# Side-chain changes in a minibinder for a hemerythrin-like protein

The target is a hemerythrin-like domain-containing protein from Bacteroidota.

Target sequence: MFSWKPAYSLGIEEVDAQHKKIFDFLNKLFTGSSLQHNKDTLKKILEELTQFAESHFATEARYMAKFHYPDMENHIADHKRLMDDLKTLDSYYNSGVSDQTIPLLQFMKQWITNHLATIDMQFYDFMKKNHADELNMFGV

Starting binder sequence: SEAERRLLAAADKARRKEMALLKVKIEVQKAKKGGVSPELERKLERAESNARRAVANYYRVERQ

In silico complex, binder last:
């Protein structure tokens, strides 16, 4: 099971809540795959994760553009990598391929934890240093 | 640390190779009606080998 760790916290409650939800969806997908749930169940979890991630990344991208974040291109490229992976998994769950996805989900976990701990940290450090009054982008 | 950075790089490579393999498997599945070409069969074998090597390397790095 993917577990939230203190190292993933950015010290911004609203942002941390969003990131924890992404972890919750990944945990459901990993657990469902480990328990060999049917593909329709895994597909539903994947659809919810995809919708949530799209909204979350769109909000971040909007703020990066609004505040001219210098490393925006690299950050958005990382978002695209996750979204491309989710699209590939959707194709898998709609196909006749019967292979396990557990190794892939493990490595996706490692990718997302690196994104949160490094790439997102850089953006939110920029926001804290330069735009501390604009940290309410998720409306909590 | 450099050890953490190496592990993250190995994990990212394993992820990319596993994704590439899954894409080829989907392509093979779609081709079964019309017959899987020798080129597509070779593409699958290469993707399998690449993913296997990347995953093995990840676990080797993790144990260090």
């Amino acid at each position: 099971m993917f577990s939230w760790k203190p190292a993933y916290s950015l010290g911004i409650e609203e942002v941390d809540a969003q990131h924890k939800k992404i972890f919750d969806f990944l945990n459901k997908l990993f657990t469902g795959s480990s328990l060999q749930h049917n593909k329709d169940t895994l597909k539903k979890i994947l659809e919810e994760l995809t919708q949530f991630a799209e909204s979350h990344f769109a909000t971040e991208a909007r703020y990066m553009a609004k505040f001219h974040y210098p490393d925006m291109e690299n950050h958005i490229a990382d978002h695209k990598r996750l979204m491309d992976d989710l699209k590939t998994l959707d194709s898998y769950y709609n196909s006749g391929v019967s292979d396990q996805t557990i190794p892939l989900l493990q490595f996706m976990k490692q990718w997302i934890t690196n994104h949160l701990a490094t790439i997102d940290m850089q953006f939110y450090d920029f926001m804290k240093k330069n735009h501390a009054d604009e940290l309410n982008m998720f409306g909590v | 640390s450099e050890a953490e950075r190496r592990l993250l790089a190995a994990a990212d490579k394993a992820r990319r190779k596993e994704m590439a393999l899954l894409k080829v498997k989907i392509e093979v599945q779609k081709a079964k009606k019309g017959g899987v070409s020798p080129e597509l069969e070779r593409k699958l074998e290469r993707a399998e080998s690449n993913a296997r090597r990347a995953v093995a390397n990840y676990y080797r790095v993790e144990r260090q």

All structures and binding effects described here are predicted by computation, and none has been measured in an experiment.

## R15→H

The first mutant, R15→H, is predicted to be harmless. In the binder's first helix, R15 forms a salt bridge with target D85 and lies against F107, M108 and W111. Histidine hydrogen-bonds to D85 and keeps F107 and M108, but loses W111. A hydrogen bond seems an adequate substitute for the charge pair here. With nothing gained, the starting design remains the parent, the best design so far and the basis for the next mutant.

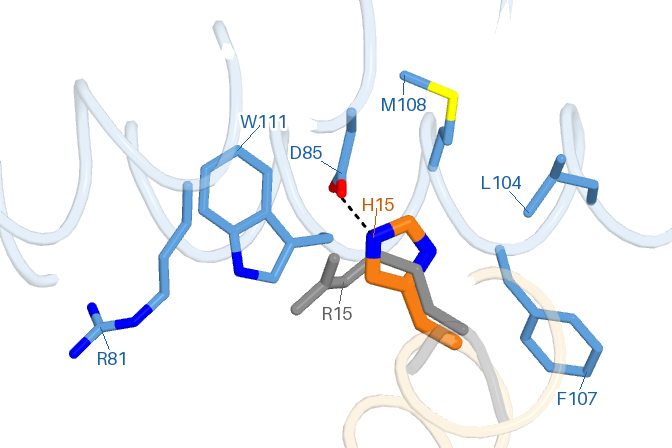
Binder R15→H, with the old side chain in gray, the new one in orange, and target residues including D85, F107, M108 and W111 in blue. These views use one predicted model apiece and draw its polar contacts as dashes; the discussion ignores those that don't recur across predictions.

## Y59→F

With Y59→F, predicted affinity is essentially unchanged. Y59, in the binder's second helix, hydrogen-bonds to target Q106. Phenylalanine lacks the hydroxyl and finds no lasting contact. The bond probably contributes little, as is common when water can satisfy the same groups. The parent keeps its tyrosine.

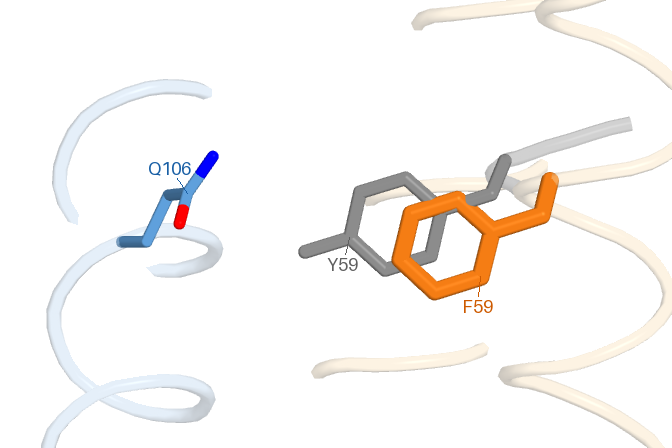
Binder Y59→F beside target Q106.

## K25→T

K25→T comes out behind in the prediction. The lysine reaches from the first helix to form a salt bridge with target D99, whereas the short, uncharged threonine touches target V97 instead. That contact apparently cannot make up for the lost charge pair, and K25 stays.

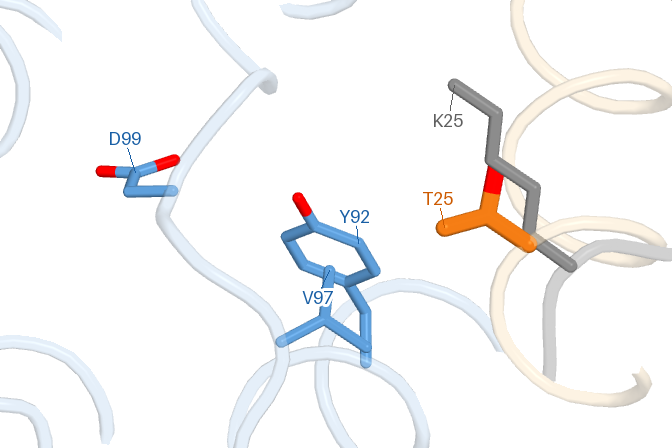
Binder K25→T with target Y92, V97 and D99.

## E18→L + M19→I

Predicted affinity is higher with E18→L + M19→I. Binder E18 holds a charged side chain against the target's nonpolar L104 and F107. Leucine keeps both neighbors and adds P103. Next along the helix, isoleucine meets target D85, T88 and L104 just as methionine does, while binder L22 loses touch with T88.

Removing a charge from a greasy surface is a plausible source of the gain, since stripping water from a carboxylate is costly. Neither change is tested alone, however, so they share the credit. Both enter the new parent.

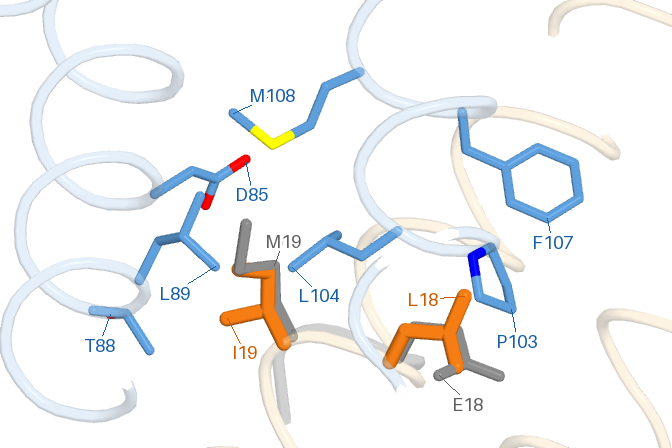
Binder E18→L + M19→I among target D85, T88, P103, L104 and F107.

## A14→N

A14→N is predicted to be harmful and is dropped. The binder's small alanine rests against the ring of target F107, but asparagine makes no consistent contact with the target. A larger, polar amide probably suits this aromatic surface less well, and asparagine is also a poorer helix former.

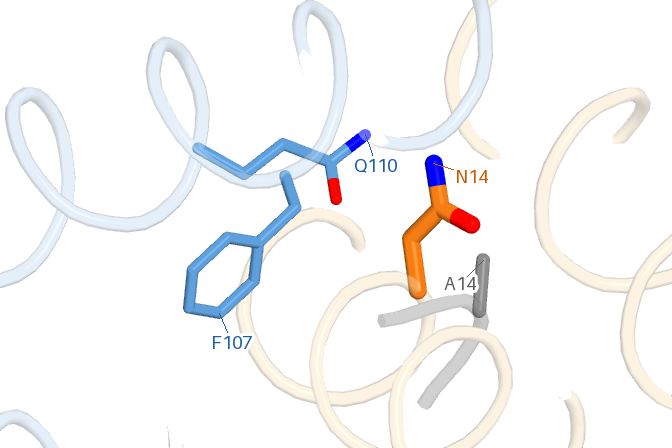
Binder A14→N near target F107 and Q110.

## L8→R

The L8→R mutant comes out ahead in the prediction and becomes the parent. Near the start of the first helix, leucine and arginine both lie against target N114, so the contacts do not explain the gain. Arginine may simply be more at home in polar surroundings.

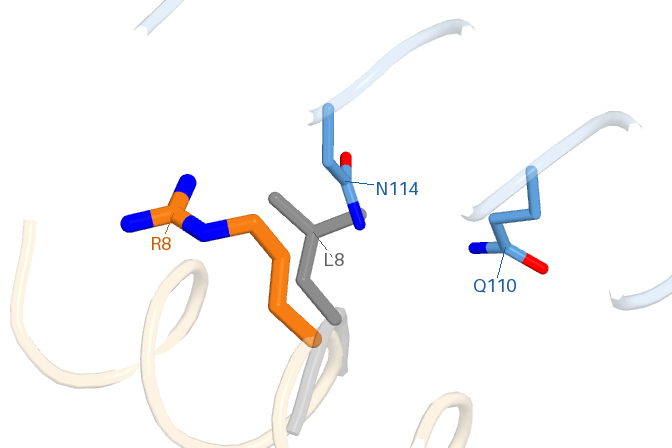
Binder L8→R with target Q110 and N114.

## R15→K + I19→T

Predicted affinity is far lower for R15→K + I19→T. In the parent, R15 pairs with target D85 and touches W111, while I19 meets target D85, T88 and L104. The mutant cannot be placed reliably on the target, so its contacts are unknown. Lysine keeps the charge but lacks arginine's broad, flat end, and threonine offers less nonpolar surface than isoleucine. Either could matter, and neither is kept.

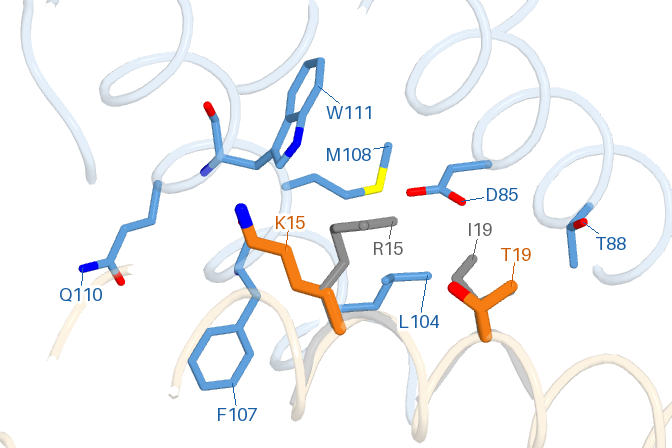
Binder R15→K + I19→T, laid onto the parent's pose, near target D85, T88, L104 and W111.

## A11→F + Y58→A

A11→F + Y58→A falls behind the parent in the prediction. At binder position 11, phenylalanine reaches the same target residues as alanine, F107 and Q110. On the second helix, A58 still touches F107 but loses tyrosine's hydrogen bond to Q110. Binder Y59 gains contact with F107 and a hydrogen bond to target Q106, without rescuing the mutant. The cost could lie in added bulk at 11, the missing tyrosine at 58, or both.

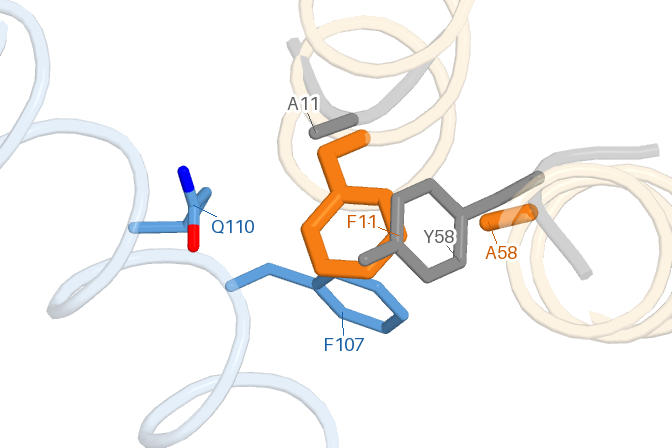
Binder A11→F + Y58→A around target F107 and Q110.

## K23→T

K23→T is predicted to be very harmful. The binder's lysine lies against target T88, which threonine only grazes. That modest difference hardly explains so large a drop. Lysine's long chain may provide useful cover, and threonine, which branches next to the backbone, may weaken the first helix. The parent retains K23.

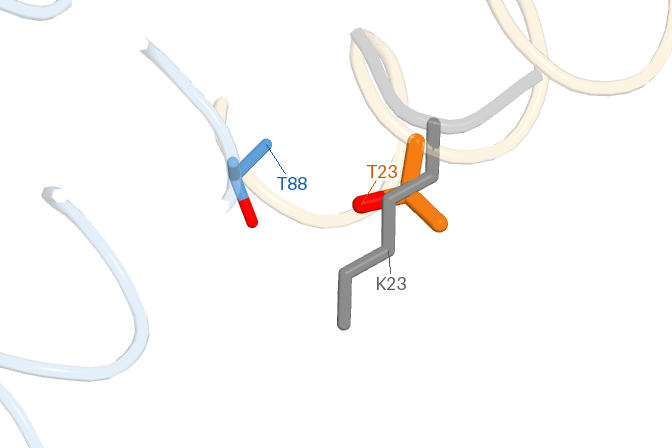
Binder K23→T beside target T88.

## R8→A + R15→Q

With R8→A + R15→Q, predicted affinity is lower. Alanine at 8 gives up the contact with target N114. Glutamine at 15 replaces the salt bridge to target D85 with a hydrogen bond, and touches F107 and M108 in place of W111. A new salt bridge between binder D12 and target R81 does not offset the loss. The effects of the two changes cannot be separated, and both are discarded.

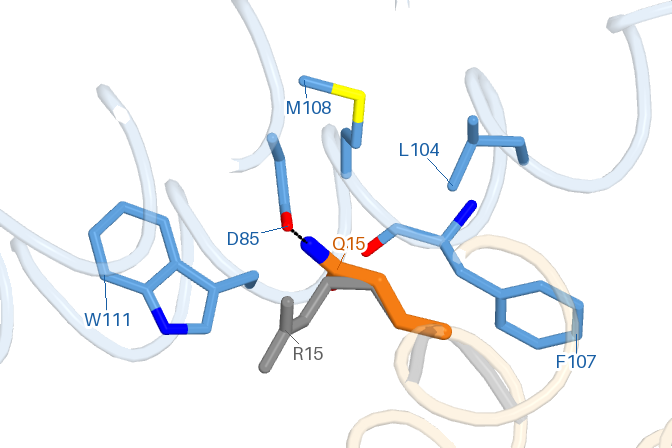
The binder's R15→Q change with target D85, F107, M108 and W111.

## K23→N + Y59→F

K23→N + Y59→F comes out far behind in the prediction. The parent's K23 rests on target T88 and its Y59 just brushes target Q106, but the mutant has no trustworthy placement to compare. Suspicion falls on position 23, because Y59→F is harmless in the starting design and K23→T is very damaging alone. This remains an inference, since K23→N is not tested by itself.

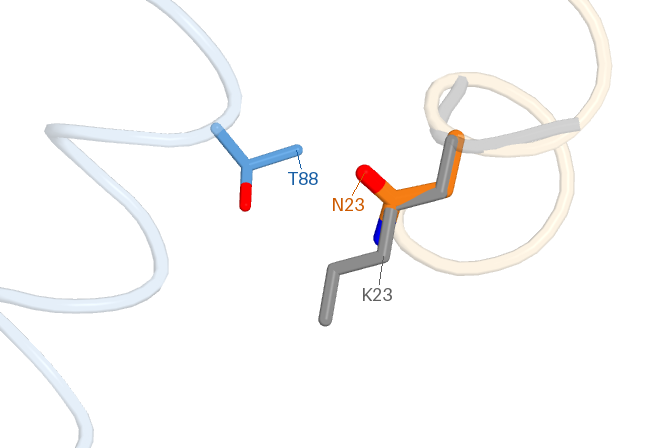
The binder's K23→N change next to target T88.

## Y58→W

Predicted affinity is much lower after Y58→W. The binder's tyrosine touches target F107 and hydrogen-bonds to Q110. Tryptophan instead meets target K109, Q110 and T113, and the whole binder shifts. Binder A11 and A14 leave F107, binder R8 moves from target N114 to T118, and binder R15 comes close to the similarly charged target R81. The larger ring apparently cannot fit the original arrangement, so Y58 stays.

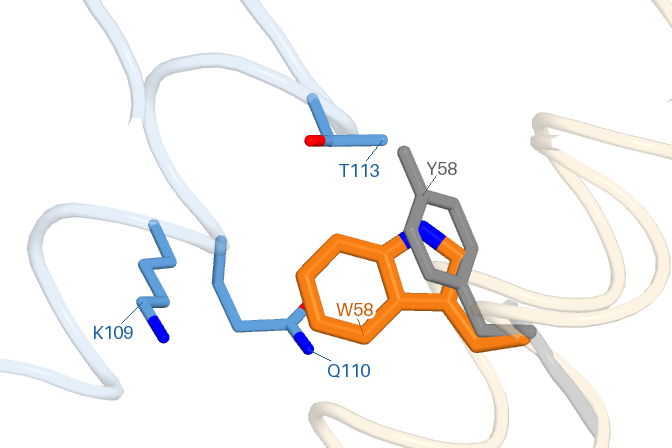
Binder Y58→W, with the old binder laid onto the new pose, near target K109, Q110 and T113.

## D12→G + L22→F

The combination D12→G + L22→F is predicted to be harmful. Binder D12 only skims target W111, and glycine has no stable contact. At binder position 22, phenylalanine keeps leucine's contact with target Y92 and adds Q100, T101 and L104. Wider contact need not mean a better design: the ring may crowd the site, or flexible glycine may loosen the helix. The parent stands.

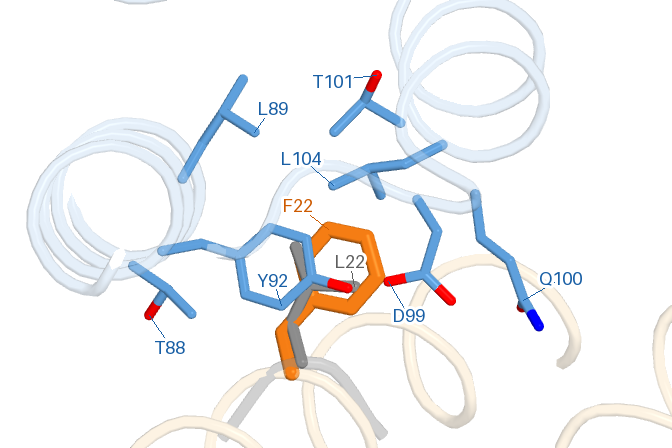
The binder's L22→F change among target Y92, Q100, T101 and L104.

## R15→H on the current parent

R15→H again comes out level in the prediction. Histidine exchanges the salt bridge to target D85 for a hydrogen bond, keeps W111, and adds F107 and M108. Neighboring binder R16 takes up a salt bridge with D85. These exchanges appear to balance, and the parent keeps R15.

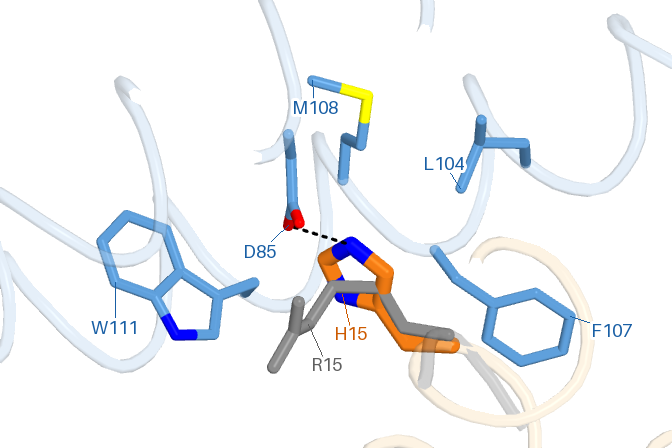
Binder R15→H with target D85, L104, F107, M108 and W111.

## R15→H + L22→I

R15→H + L22→I is predicted to be helpful, and this mutant becomes the parent. H15 again replaces the salt bridge with a hydrogen bond to target D85, and sits against F107, M108 and W111. Where binder L22 meets only target Y92, isoleucine also reaches T88, Q100 and L104. Binder L21 and K25 gain contact with Q100, while binder L18 loses L104.

Because R15→H alone is neutral on the same parent, the gain points to L22→I, perhaps through a closer fit of its branched shape. Whether it needs H15 alongside is untested.

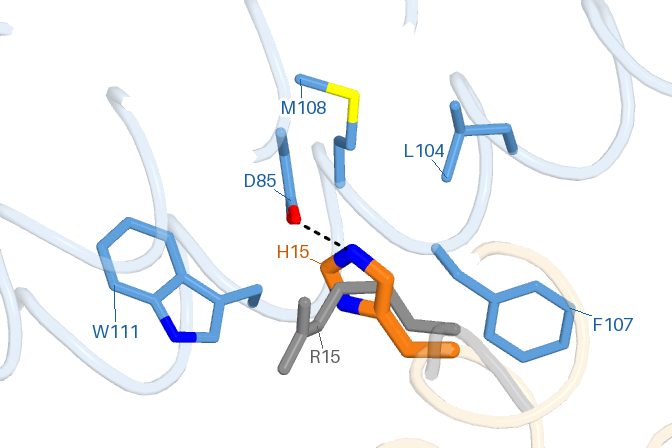
The binder's R15→H change facing target D85, F107, M108 and W111.

## I22→P + Y58→W

The prediction puts I22→P + Y58→W far behind. Proline at 22 keeps target Y92 and adds S91, but loses T88, Q100 and L104. Tryptophan at 58 retains target F107 and adds Q106. The binder shifts, pulling its A14 off F107 and its H15 off target M108 and W111. Proline tends to break helices, and Y58→W is very harmful alone in an earlier parent, so both may contribute.

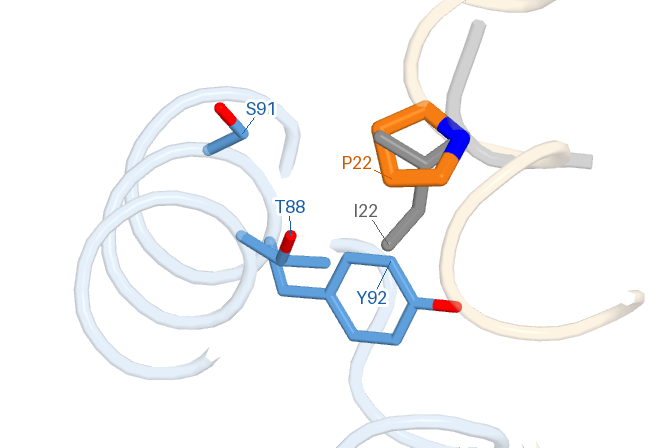
The binder's I22→P change, with the old binder laid onto the new pose, near target T88, S91 and Y92.

## A11→L + H15→M

Predicted affinity is lower for A11→L + H15→M. Leucine at 11 extends alanine's contact with target F107 to Q110 and W111. Methionine at 15 keeps histidine's nonpolar neighbors and adds target L104, but loses the hydrogen bond to D85. Binder I26 also gains target S95, and binder V55 and Y59 gain F107. Losing a polar partner for D85, or crowding position 11, may outweigh all this added contact. Neither change is carried forward.

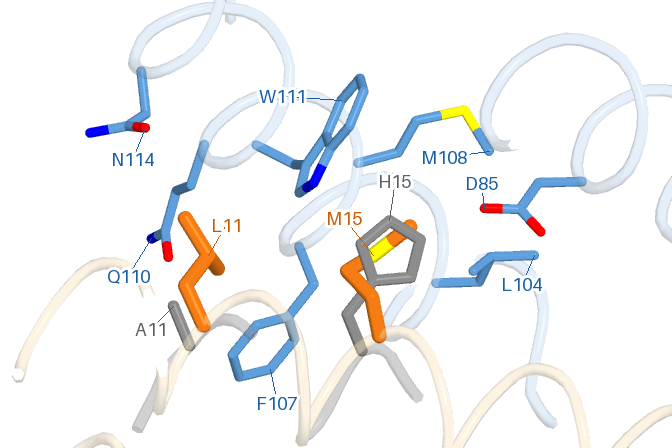
Binder A11→L + H15→M with target D85, L104, F107, Q110 and W111.

## H15→L + I26→Y

H15→L + I26→Y is predicted to be severely harmful. In the parent, H15 bonds to target D85 and I26 nestles against target S91 and Y92. The mutant's position on the target is too uncertain to assign contacts. Leucine's side chain cannot hydrogen-bond, and tyrosine may be too bulky at 26, but the blame cannot be divided between them.

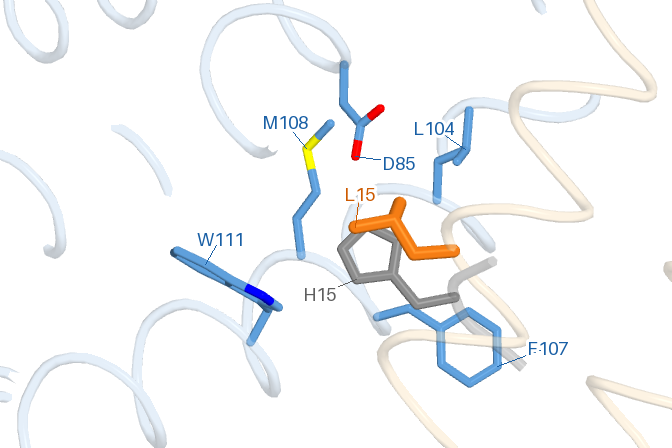
The binder's H15→L change near target D85, F107, M108 and W111.

## I22→Q

With I22→Q, predicted affinity is far lower. The binder's isoleucine fits among target T88, Y92, Q100 and L104, whereas the glutamine mutant yields no dependable bound arrangement. A polar amide probably fares poorly against the ring of Y92 and the hydrocarbon of L104. I22 stays.

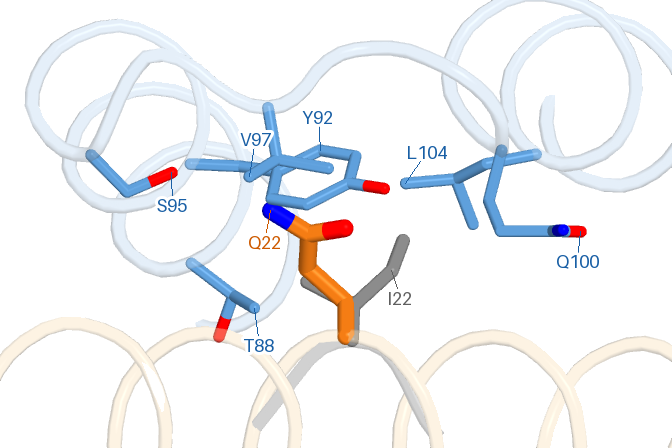
Binder I22→Q, laid onto the parent's pose, among target T88, Y92, Q100 and L104.

## L8→R + R15→H + E18→L + M19→I + L22→I

The best design overall carries these five changes. Its predicted affinity is far higher than that of the starting design, and its interface is modelled with confidence.

Final binder sequence: SEAERRLRAAADKAHRKLIALIKVKIEVQKAKKGGVSPELERKLERAESNARRAVANYYRVERQ

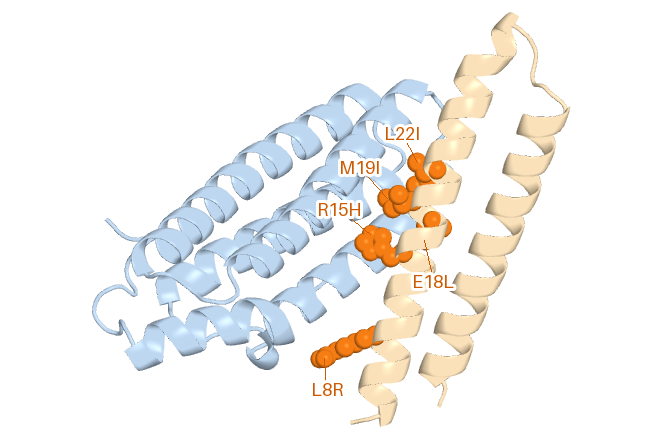
The final complex, with the target in pale blue, the binder in pale orange, and side chains that differ from the start as orange spheres.

## What this target wants from a binder

The predictions favor a first helix with medium-sized nonpolar side chains at its center. Binder L18 covers target P103 and F107, binder I19 and I22 share target T88 and L104, and binder I22 and I26 meet target Y92. Isoleucine is the best residue tried at 22. Around target F107, the favored binder residues are small alanines at 11 and 14 and, from the second helix, tyrosine at 58.

Around this core, the predictions favor polar side chains: arginine at binder position 8 beside target N114, histidine or arginine at 15 to engage target D85, lysine at 23 against target T88, and lysine at 25 to pair with target D99. The hydroxyl of binder Y59 appears dispensable.

The single changes argue against asparagine at binder position 14, glutamine at 22, threonine at 23 or 25, and tryptophan at 58. Less directly, the paired changes warn against bulk at 11, a nonpolar residue at 15, and glycine or proline within the first helix. Throughout, the predictions appear to reward matched size and chemistry more than extra contact.